Client: The target is an FkbM family methyltransferase from Alphaproteobacteria.

Target sequence: MTHALDYIRAHFREGPRSGIVHVGASSGQEVEDYKAAGTRPVVLIEPLPGPYAQLVETIAGEPGFYPLQACCDAVGNRDVDFHVASNDGMSSSYLRPSGHLAAAASVTFDETVRVTTTTLDALLADLRRQHDLPAAFPDYLTLDTQGAEKEVLLGARETLRTVNYIWLEVSFGGLYEGDTGLYEMIDFLRGQGFDIYNLVMMRSWGDALFIRSGLFPPLGR

Starting minibinder: MRGFERFGKNEILVLNNLERSAKEGGEDFIEITNEDFEELAKEVDVEEFEKEVEELSEEVKDKDDEEAKLLLKIFQSALNIFKGIEERR

Here is the predicted structure of the unmutated complex.
Amino acid sequence: MTHALDYIRAHFREGPRSGIVHVGASSGQEVEDYKAAGTRPVVLIEPLPGPYAQLVETIAGEPGFYPLQACCDAVGNRDVDFHVASNDGMSSSYLRPSGHLAAAASVTFDETVRVTTTTLDALLADLRRQHDLPAAFPDYLTLDTQGAEKEVLLGARETLRTVNYIWLEVSFGGLYEGDTGLYEMIDFLRGQGFDIYNLVMMRSWGDALFIRSGLFPPLGR
Amino acid sequence: MRGFERFGKNEILVLNNLERSAKEGGEDFIEITNEDFEELAKEVDVEEFEKEVEELSEEVKDKDDEEAKLLLKIFQSALNIFKGIEERR
């Protein structure tokens, strides 16, 4: 399933509509899907210089699309080393990869890139000072940060207030040192007012849709 | 049934509903919807399932059995899902 928005709209006719935040956008593989969906604003965040430059080129100045170069974490102003994967950076993370990840994905981690962290809340607050974004922005958050998803969420307390739909990459854990496995993520997000609605797994990783608990259909007919 | 002696009734219910291998290295593609979770939750005794998961956790904690450890993570995830469903009821 390559279009989380299409899935969400099939089950929740009224959303998402107040905008998209995508953390870990890489080179912008989803940009055309977001253009076709028509939901705006769209904020796409990538920490690595190469993929970020490609992201900007892919967006090509599309109105309502905001590429940001940043490394989202639970705390800002922390210097970290990103471990760059041989698969064009697709498995890159500031968490140290395990040997199981290298074998499972048939990739190597030969390079590091030094970055300084920010929180998603601080990043979006700065964007709001520069642009007139809707008060209800965002209602859709997607995370693909290769094991750092919980850290991003910990830095997103204000951002989460308007979010109704979280689409994120999940795993059973152990792909990156210190990563958060699926059962911990389910428990953590339940504490934040979100419950899992859909799970798609391929081998030991996949994607999950979490939605704000009040959006679940009533039990029974 | 050699494998089934390892798992309790509710763990077997969860395994039977996955349809595909959840083991690392498989090429299986599994989609589980909210309706699937809610339907399964009707069959699972959550209190009993939690005890079964605790017993498996204790059984494998000091062993080098990666398959059992992966299954434990799957069951822990399912348990947390069922608890969320109960809280919404």
């Amino acid at each position: 399933m390559t279009h989380a928005l299409d899935y969400i709209r099939a089950h929740f006719r009224e959303g998402p509509r107040s905008g998209i935040v995508h953390v870990g956008a890489s080179s912008g593989q989803e940009v055309e899907d977001y253009k076709a969906a028509g939901t705006r604003p769209v904020v796409l965040i990538e920490p690595l210089p190469g993929p970020y430059a490609q992201l900007v080129e892919t967006i090509a100045g599309e109105p309502g699309f905001y590429p940001l170069q940043a490394c989202c974490d639970a705390v800002g102003n922390r210097d970290v080393d990103f471990h760059v994967a041989s698969n064009d950076g697709m498995s890159s993370s500031y968490l140290r990869p395990s040997g199981h990840l290298a074998a499972a994905a048939s990739v190597t981690f030969d390079e590091t890139v030094r970055v300084t962290t920010t929180t998603l809340d601080a990043l979006l607050a700065d964007l709001r000072r520069q642009h007139d974004l809707p008060a209800a922005f965002p209602d859709y958050l997607t995370l693909d940060t290769q094991g750092a998803e919980k850290e991003v969420l910990l830095g997103a307390r204000e951002t989460l207030r308007t979010v109704n739909y979280i689409w994120l990459e999940v795993s059973f854990g152990g792909l990156y040192e210190g990563d958060t496995g699926l059962y911990e993520m389910i428990d953590f997000l339940r504490g934040q007012g979100f419950d899992i609605y859909n799970l798609v797994m391929m081998r030991s990783w996949g994607d999950a849709l979490f939605i704000r608990s009040g959006l679940f259909p009533p039990l029974g007919r | 049934m050699r494998g089934f002696e390892r798992f309790g009734k509710n763990e077997i219910l969860v395994l039977n509903n996955l349809e595909r291998s959840a083991k690392e290295g498989g090429e299986d593609f599994i989609e589980i919807t909210n309706e699937d979770f809610e339907e399964l939750a009707k069959e699972v005794d959550v209190e009993e399932f939690e005890k079964e998961v605790e017993e498996l956790s204790e059984e494998v904690k000091d062993k080098d059995d990666e398959e059992a450890k992966l299954l434990l993570k799957i069951f822990q995830s399912a348990l947390n899902i069922f608890k969320g469903i109960e809280e919404r009821r």

Consultant: Every structure and effect here comes from comparing computed predictions, and none is measured.

Client: The first mutant is E24->M, in the binder's first helix, where E24 has no steady target contact. How would you characterise its impact on the bound state?

Consultant: The bound state is predicted to be greatly destabilised, with no reliable placement for the binder. The contacts don't explain why. E24 stays.

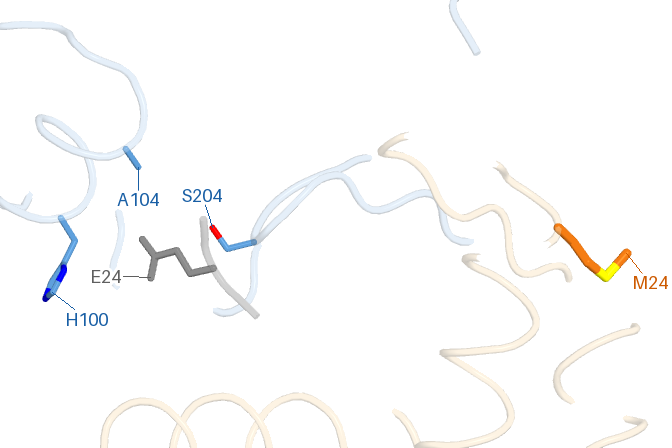
E24->M overlaid on the earlier pose near target H100, A104 and S204, with the old side chain gray, the new one orange and target residues blue. These views use one predicted model apiece and draw its polar contacts as dashes; the description keeps to bonds found in a majority of the models.

Client: Binder R88, in the fourth helix, lies against target D195 and F216, forming a salt bridge with D195. How does R88->Y look for binding?

Consultant: Poor; predicted binding deteriorates sharply, so R88 stays. No convincing complex emerges, plausibly because neutral tyrosine cannot replace the charge pairing.

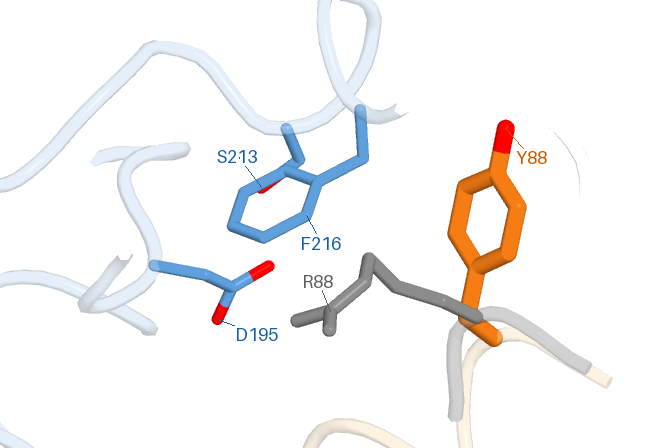
R88->Y overlaid on the earlier pose near target D195, S213 and F216.

Client: In the same helix, Q76 rests on target Y183. Is the interaction likely to be reinforced by Q76->K?

Consultant: Yes, likely reinforced by a large margin, and the change carries forward. K76 still meets Y183, and binder K73 now joins it. Lysine's long, positively tipped chain may suit the aromatic ring.

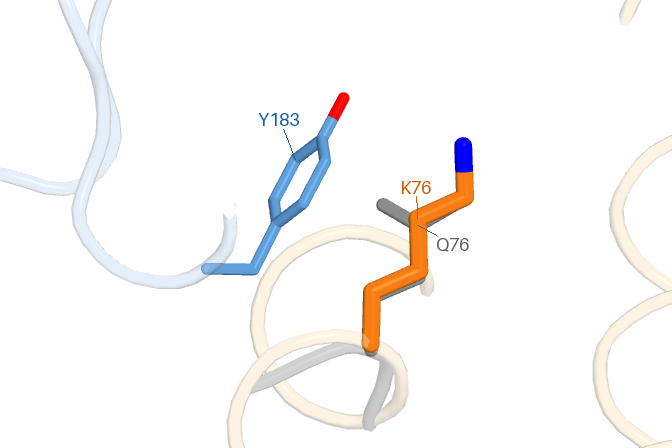
Q76->K beside target Y183.

Client: Binder S77 touches target L182 and Y183 and hydrogen-bonds to the latter's backbone. Does S77->V disrupt association?

Consultant: Yes, predicted association is weaker than in the best design so far, so S77 stays. Valine adds contact with target F172 but cannot make the hydrogen bond, a possible cause. Despite new contacts elsewhere, binder K73 leaves target Y183, and binder E87 loses its salt bridge to target R190.

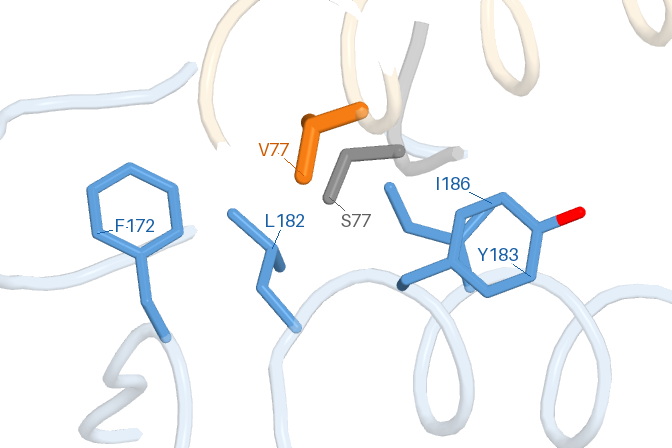
S77->V among target F172, L182, Y183 and I186.

Client: One turn along, N80 touches target I186, hydrogen-bonds to target Y183's backbone, and bonds through its own backbone to target R190. How would you describe the impact of N80->A on binding?

Consultant: Positive in the prediction, and it carries forward. Alanine keeps the I186 and R190 contacts while giving up the Y183 bond. Its small, helix-favoring side chain may sit more comfortably against nonpolar I186.

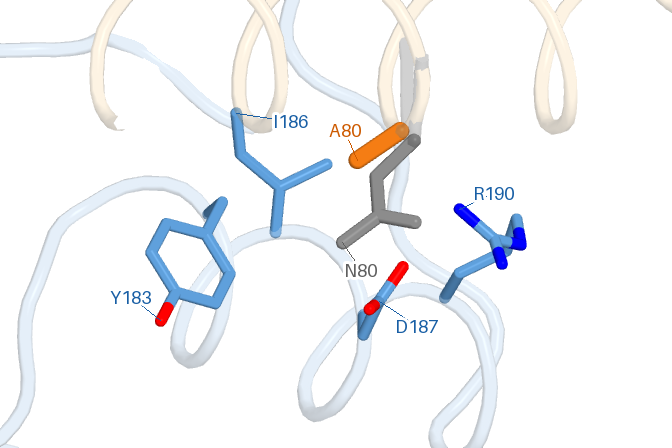
N80->A near target Y183, I186, D187 and R190.

Client: Binder S21, in the first helix, has no steady target contact; loop residue F29 touches target V200 and M202; and I81, in the fourth helix, touches target I186 and I196. What do S21->I, F29->K and I81->W together do to the bound state?

Consultant: They are predicted to stabilise it, and all three carry forward. I21 stays off the interface, K29 keeps the same partners, and W81 meets target I196 and L199. Binder K73 gains a hydrogen bond to target G173's backbone, while binder F37 leaves target I196, and binder E38 and R89 leave target L219. No single change can take the credit.

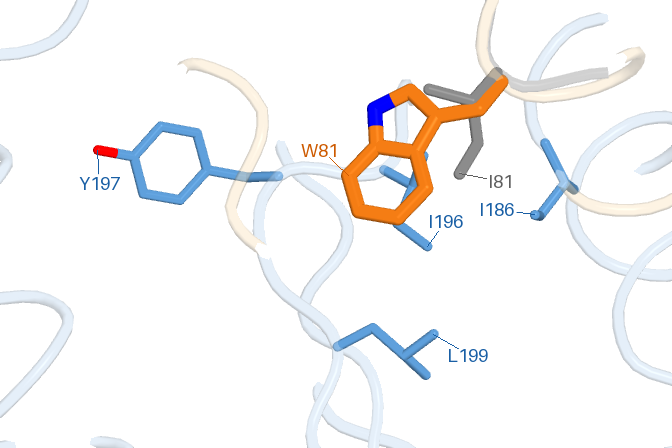
I81->W near target I186, I196, Y197 and L199.

Client: Binder I74 touches target F172, S77 meets target L182 and Y183, and R88 pairs with target D195. How do I74->F, S77->R and R88->F look together?

Consultant: Very poor for predicted binding, and none is kept. The binder finds no dependable position. Crowding or the missing salt bridge could be responsible.

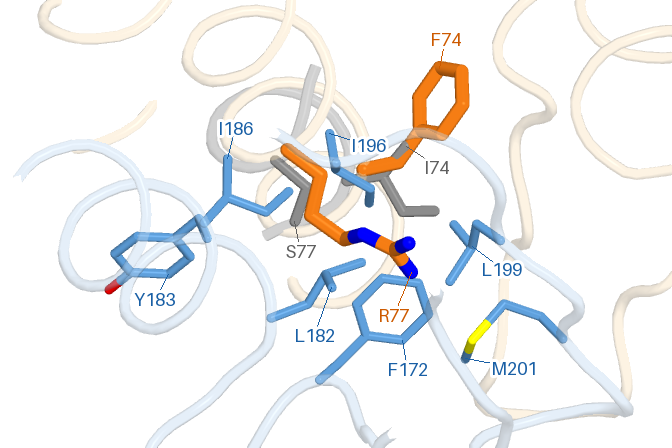
S77->R and I74->F overlaid on the earlier pose near target F172, L182 and Y183.

Client: Binder K29 lies against target V200 and M202. Is K29->I likely to reinforce the interaction?

Consultant: No, it is likely left as is, and K29 stays. Isoleucine touches only M202, and binder K73's bond to target G173 disappears, suggesting that neither that bond nor this position's charge is essential.

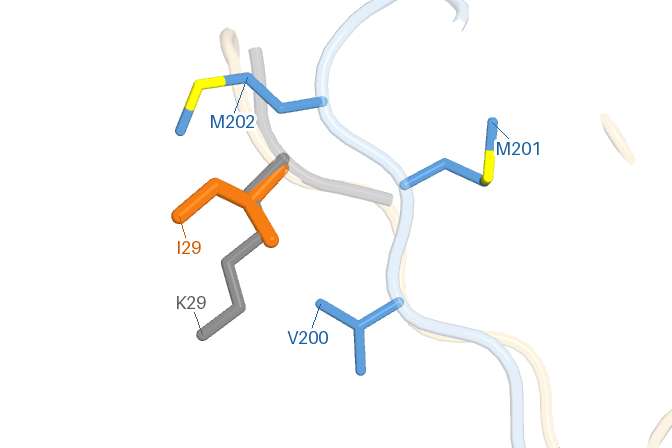
K29->I beside target V200, M201 and M202.

Client: On the binder's strand, I30 and I32 pair backbone to backbone with target M201 and L199. Binder A80 now touches target Y183, I186 and R190. Do I30->L, I32->L and A80->K together disrupt association?

Consultant: Yes, severely in the prediction, so none is kept. No trustworthy arrangement appears. Leucine favors strands less than isoleucine does, and lysine may crowd the helix contact, but these effects cannot be separated.

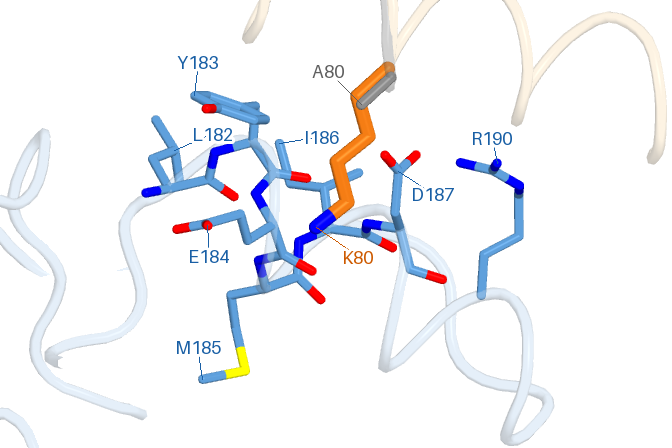
A80->K overlaid on the earlier pose near target Y183, I186, D187 and R190.

Client: G26, in a binder loop, makes no lasting target contact. How would you describe the impact of G26->S on binding?

Consultant: Negligible, as modelled, and G26 stays. Serine finds no partner either, which probably explains it.

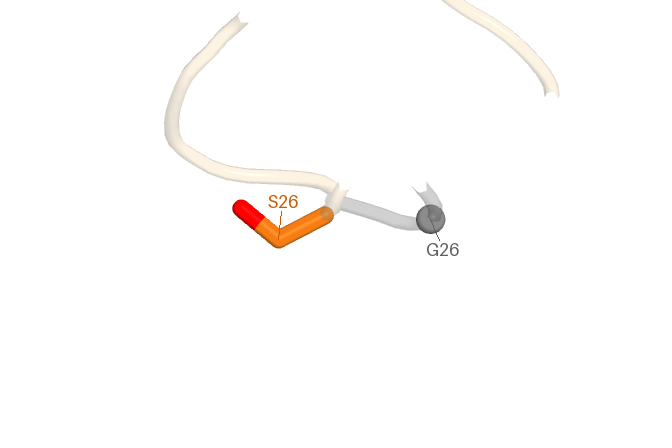
G26->S, with the old binder overlaid on the new pose and no target residue close enough to draw.

Client: Along the fourth helix, K76 rests on target Y183, A80 meets target Y183, I186 and R190, and G84 just grazes target R190 and D195. How do K76->W, A80->R and G84->D together affect the bound state?

Consultant: It is predicted to be strongly destabilised, and all three are dropped. The binder's placement becomes uncertain. Larger residues may not fit at 80 and 84, and aspartate could repel target D195, though no cause is isolated.

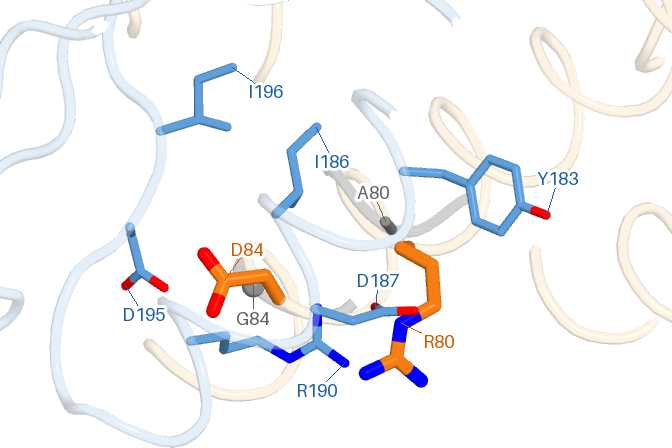
A80->R and G84->D overlaid on the earlier pose near target I186, R190 and D195.

Client: Binder I32 pairs with target L199's backbone. How does I32->R look for binding?

Consultant: Poor; expected binding falls steeply, and I32 stays. No well-defined complex forms. Although the original bond uses only backbone atoms, a long, charged side chain may fit badly beside this nonpolar stretch.

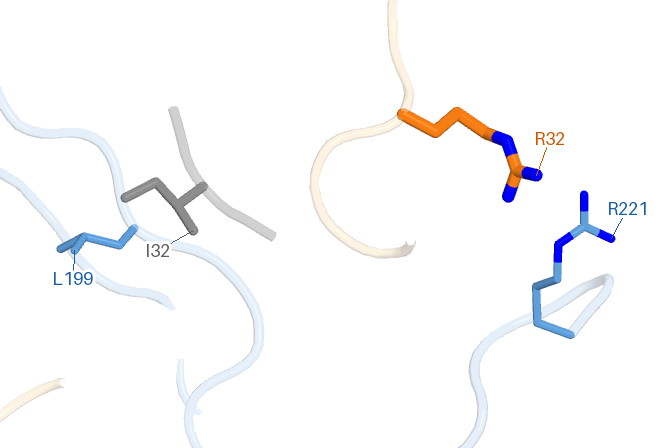
I32->R overlaid on the earlier pose near target L199 and R221.

Client: Its strand neighbor E31 touches target N198 and V200, hydrogen-bonding to N198. Is E31->V likely to reinforce the interaction?

Consultant: No, it is likely undermined, so E31 stays. Valine keeps only V200, and binder E87 no longer nestles against target R190. A short, nonpolar side chain seems a poorer partner for N198.

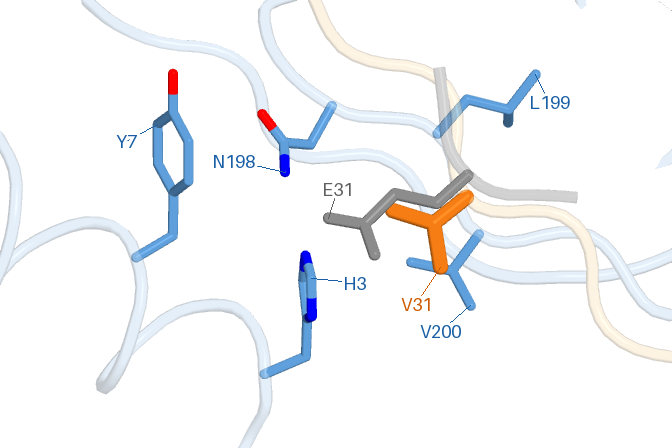
E31->V near target Y7, N198 and V200.

Client: Back to binder S77, which touches target L182 and Y183 and bonds to Y183's backbone. Does S77->N disrupt association?

Consultant: Yes, modelled association weakens, and S77 stays. Asparagine preserves those contacts, hydrogen bond included, but binder K73 loses target F172 and G173. The bond alone is therefore not enough. Valine and asparagine are both larger than serine and both disturb K73, so size may be what matters.

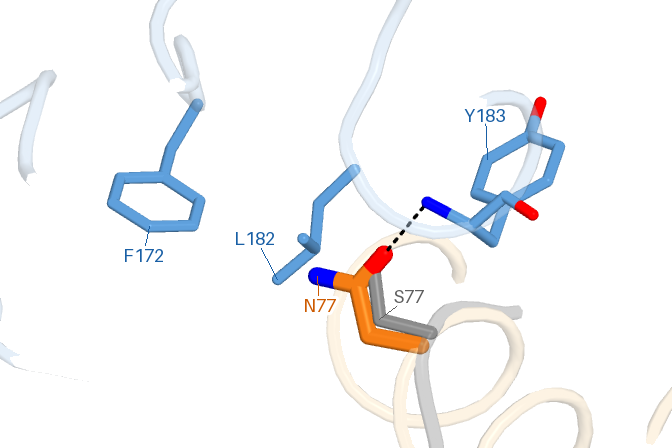
S77->N beside target F172, L182 and Y183.

Client: Binder I30 pairs with target M201's backbone. What impact does I30->V have on binding?

Consultant: A negligible one is expected, and I30 stays. The backbone bond persists, probably because valine is another branched residue well suited to strands.

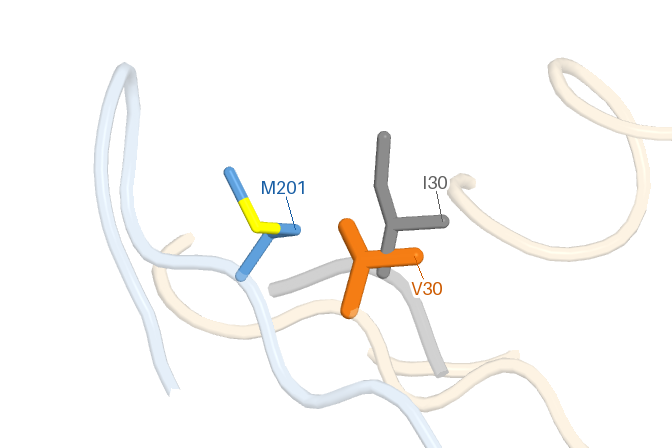
I30->V beside target M201.

Client: Binder W81 covers target I196 and L199. How would you characterise the bound state after W81->V?

Consultant: Essentially unaltered in predicted stability, so W81 stays. Valine touches target I186 and I196, and binder F37 returns to I196, perhaps compensating for the lost bulk. The hydrogen bonds to target N198 and G173 vanish, suggesting that binder E31 contributes more than its bond to N198.

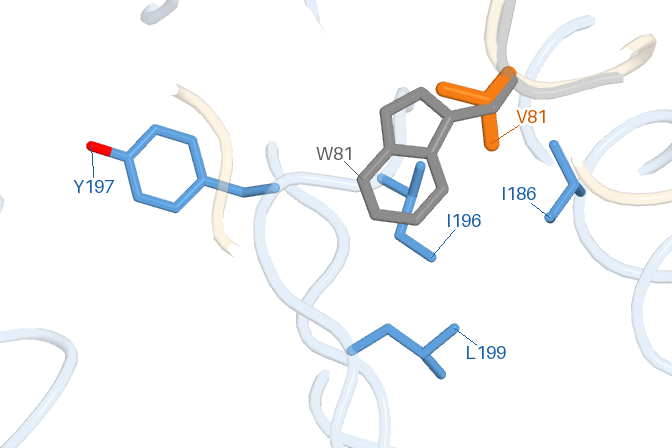
W81->V near target I186, I196, Y197 and L199.

Client: Binder loop residue E27 has no regular partner on the target. How does E27->D look?

Consultant: Unremarkable, with predicted binding about the same, and E27 stays. Aspartate keeps the charge and remains off the interface. Binder K73's bond to target G173 again goes without evident cost.

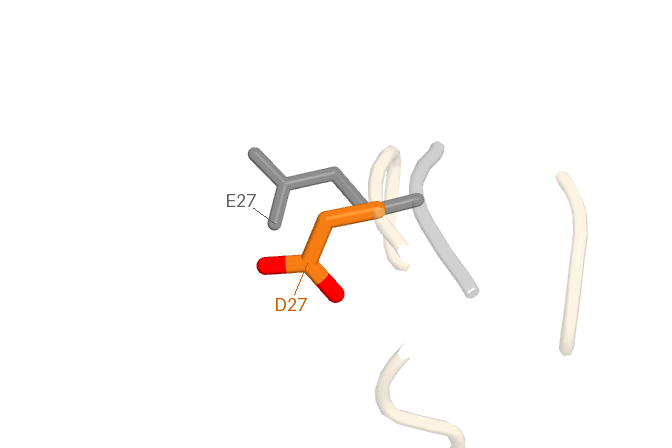
E27->D, with no target residue close enough to draw.

Client: Binder E31 meets target N198 and V200, I74 touches target F172, and R88 engages target D195 and F216. Are E31->Q, I74->L and R88->E together likely to reinforce the interaction?

Consultant: No, it is likely much undermined, and none is kept. Q31 retains only V200, L74 hardly reaches F172, and E88 has no steady contact. Reversing the charge opposite D195 is a plausible cause, but all three sites lose contact.

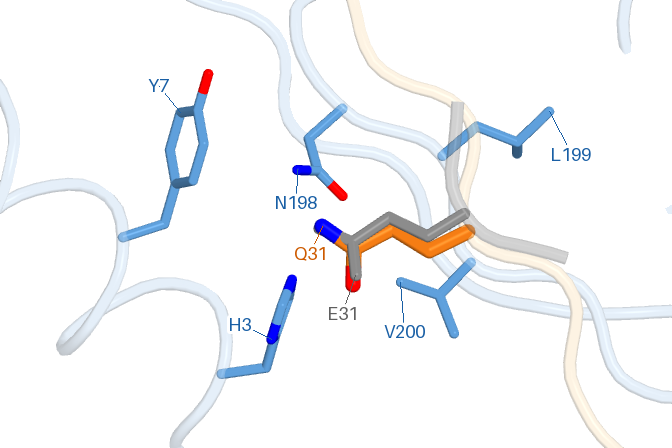
E31->Q near target Y7, N198 and V200.

Client: Which design is best overall?

Consultant: The one with S21->I, F29->K, Q76->K, N80->A and I81->W. It is predicted to bind far better than the start, with a confidently modelled interface.

Final sequence: MRGFERFGKNEILVLNNLERIAKEGGEDKIEITNEDFEELAKEVDVEEFEKEVEELSEEVKDKDDEEAKLLLKIFKSALAWFKGIEERR

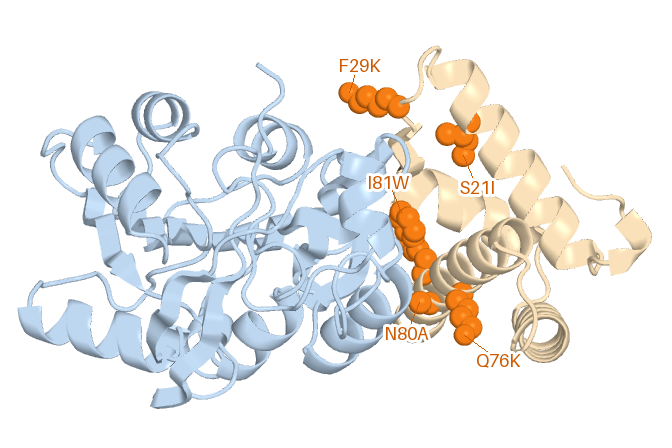
The final complex, with the target pale blue, the binder pale orange and side chains that differ from the start as orange spheres.

Client: What does this target want from a binder?

Consultant: The predictions favor backbone pairing from binder positions 30, 32 and 34 to target M201, L199 and Y197. Isoleucine or valine suits 30, glutamate at 31 reaches target N198, and isoleucine suits 32.

Along the binder's fourth helix, they favor L70, K73 and I74 against target F172, lysine at 76 on target Y183, and small residues facing target L182 to I186: serine at 77 and alanine at 80. Position 81 accepts a large or modest nonpolar side chain over target I196, while binder E87 and R88 pair with the opposite charges of target R190 and D195.

They argue against enlarging 77, replacing R88, or putting valine at 31, arginine at 32 or, for unexplained reasons, methionine at 24. Long, positive residues at 80 also look risky, though that evidence comes only from combined changes.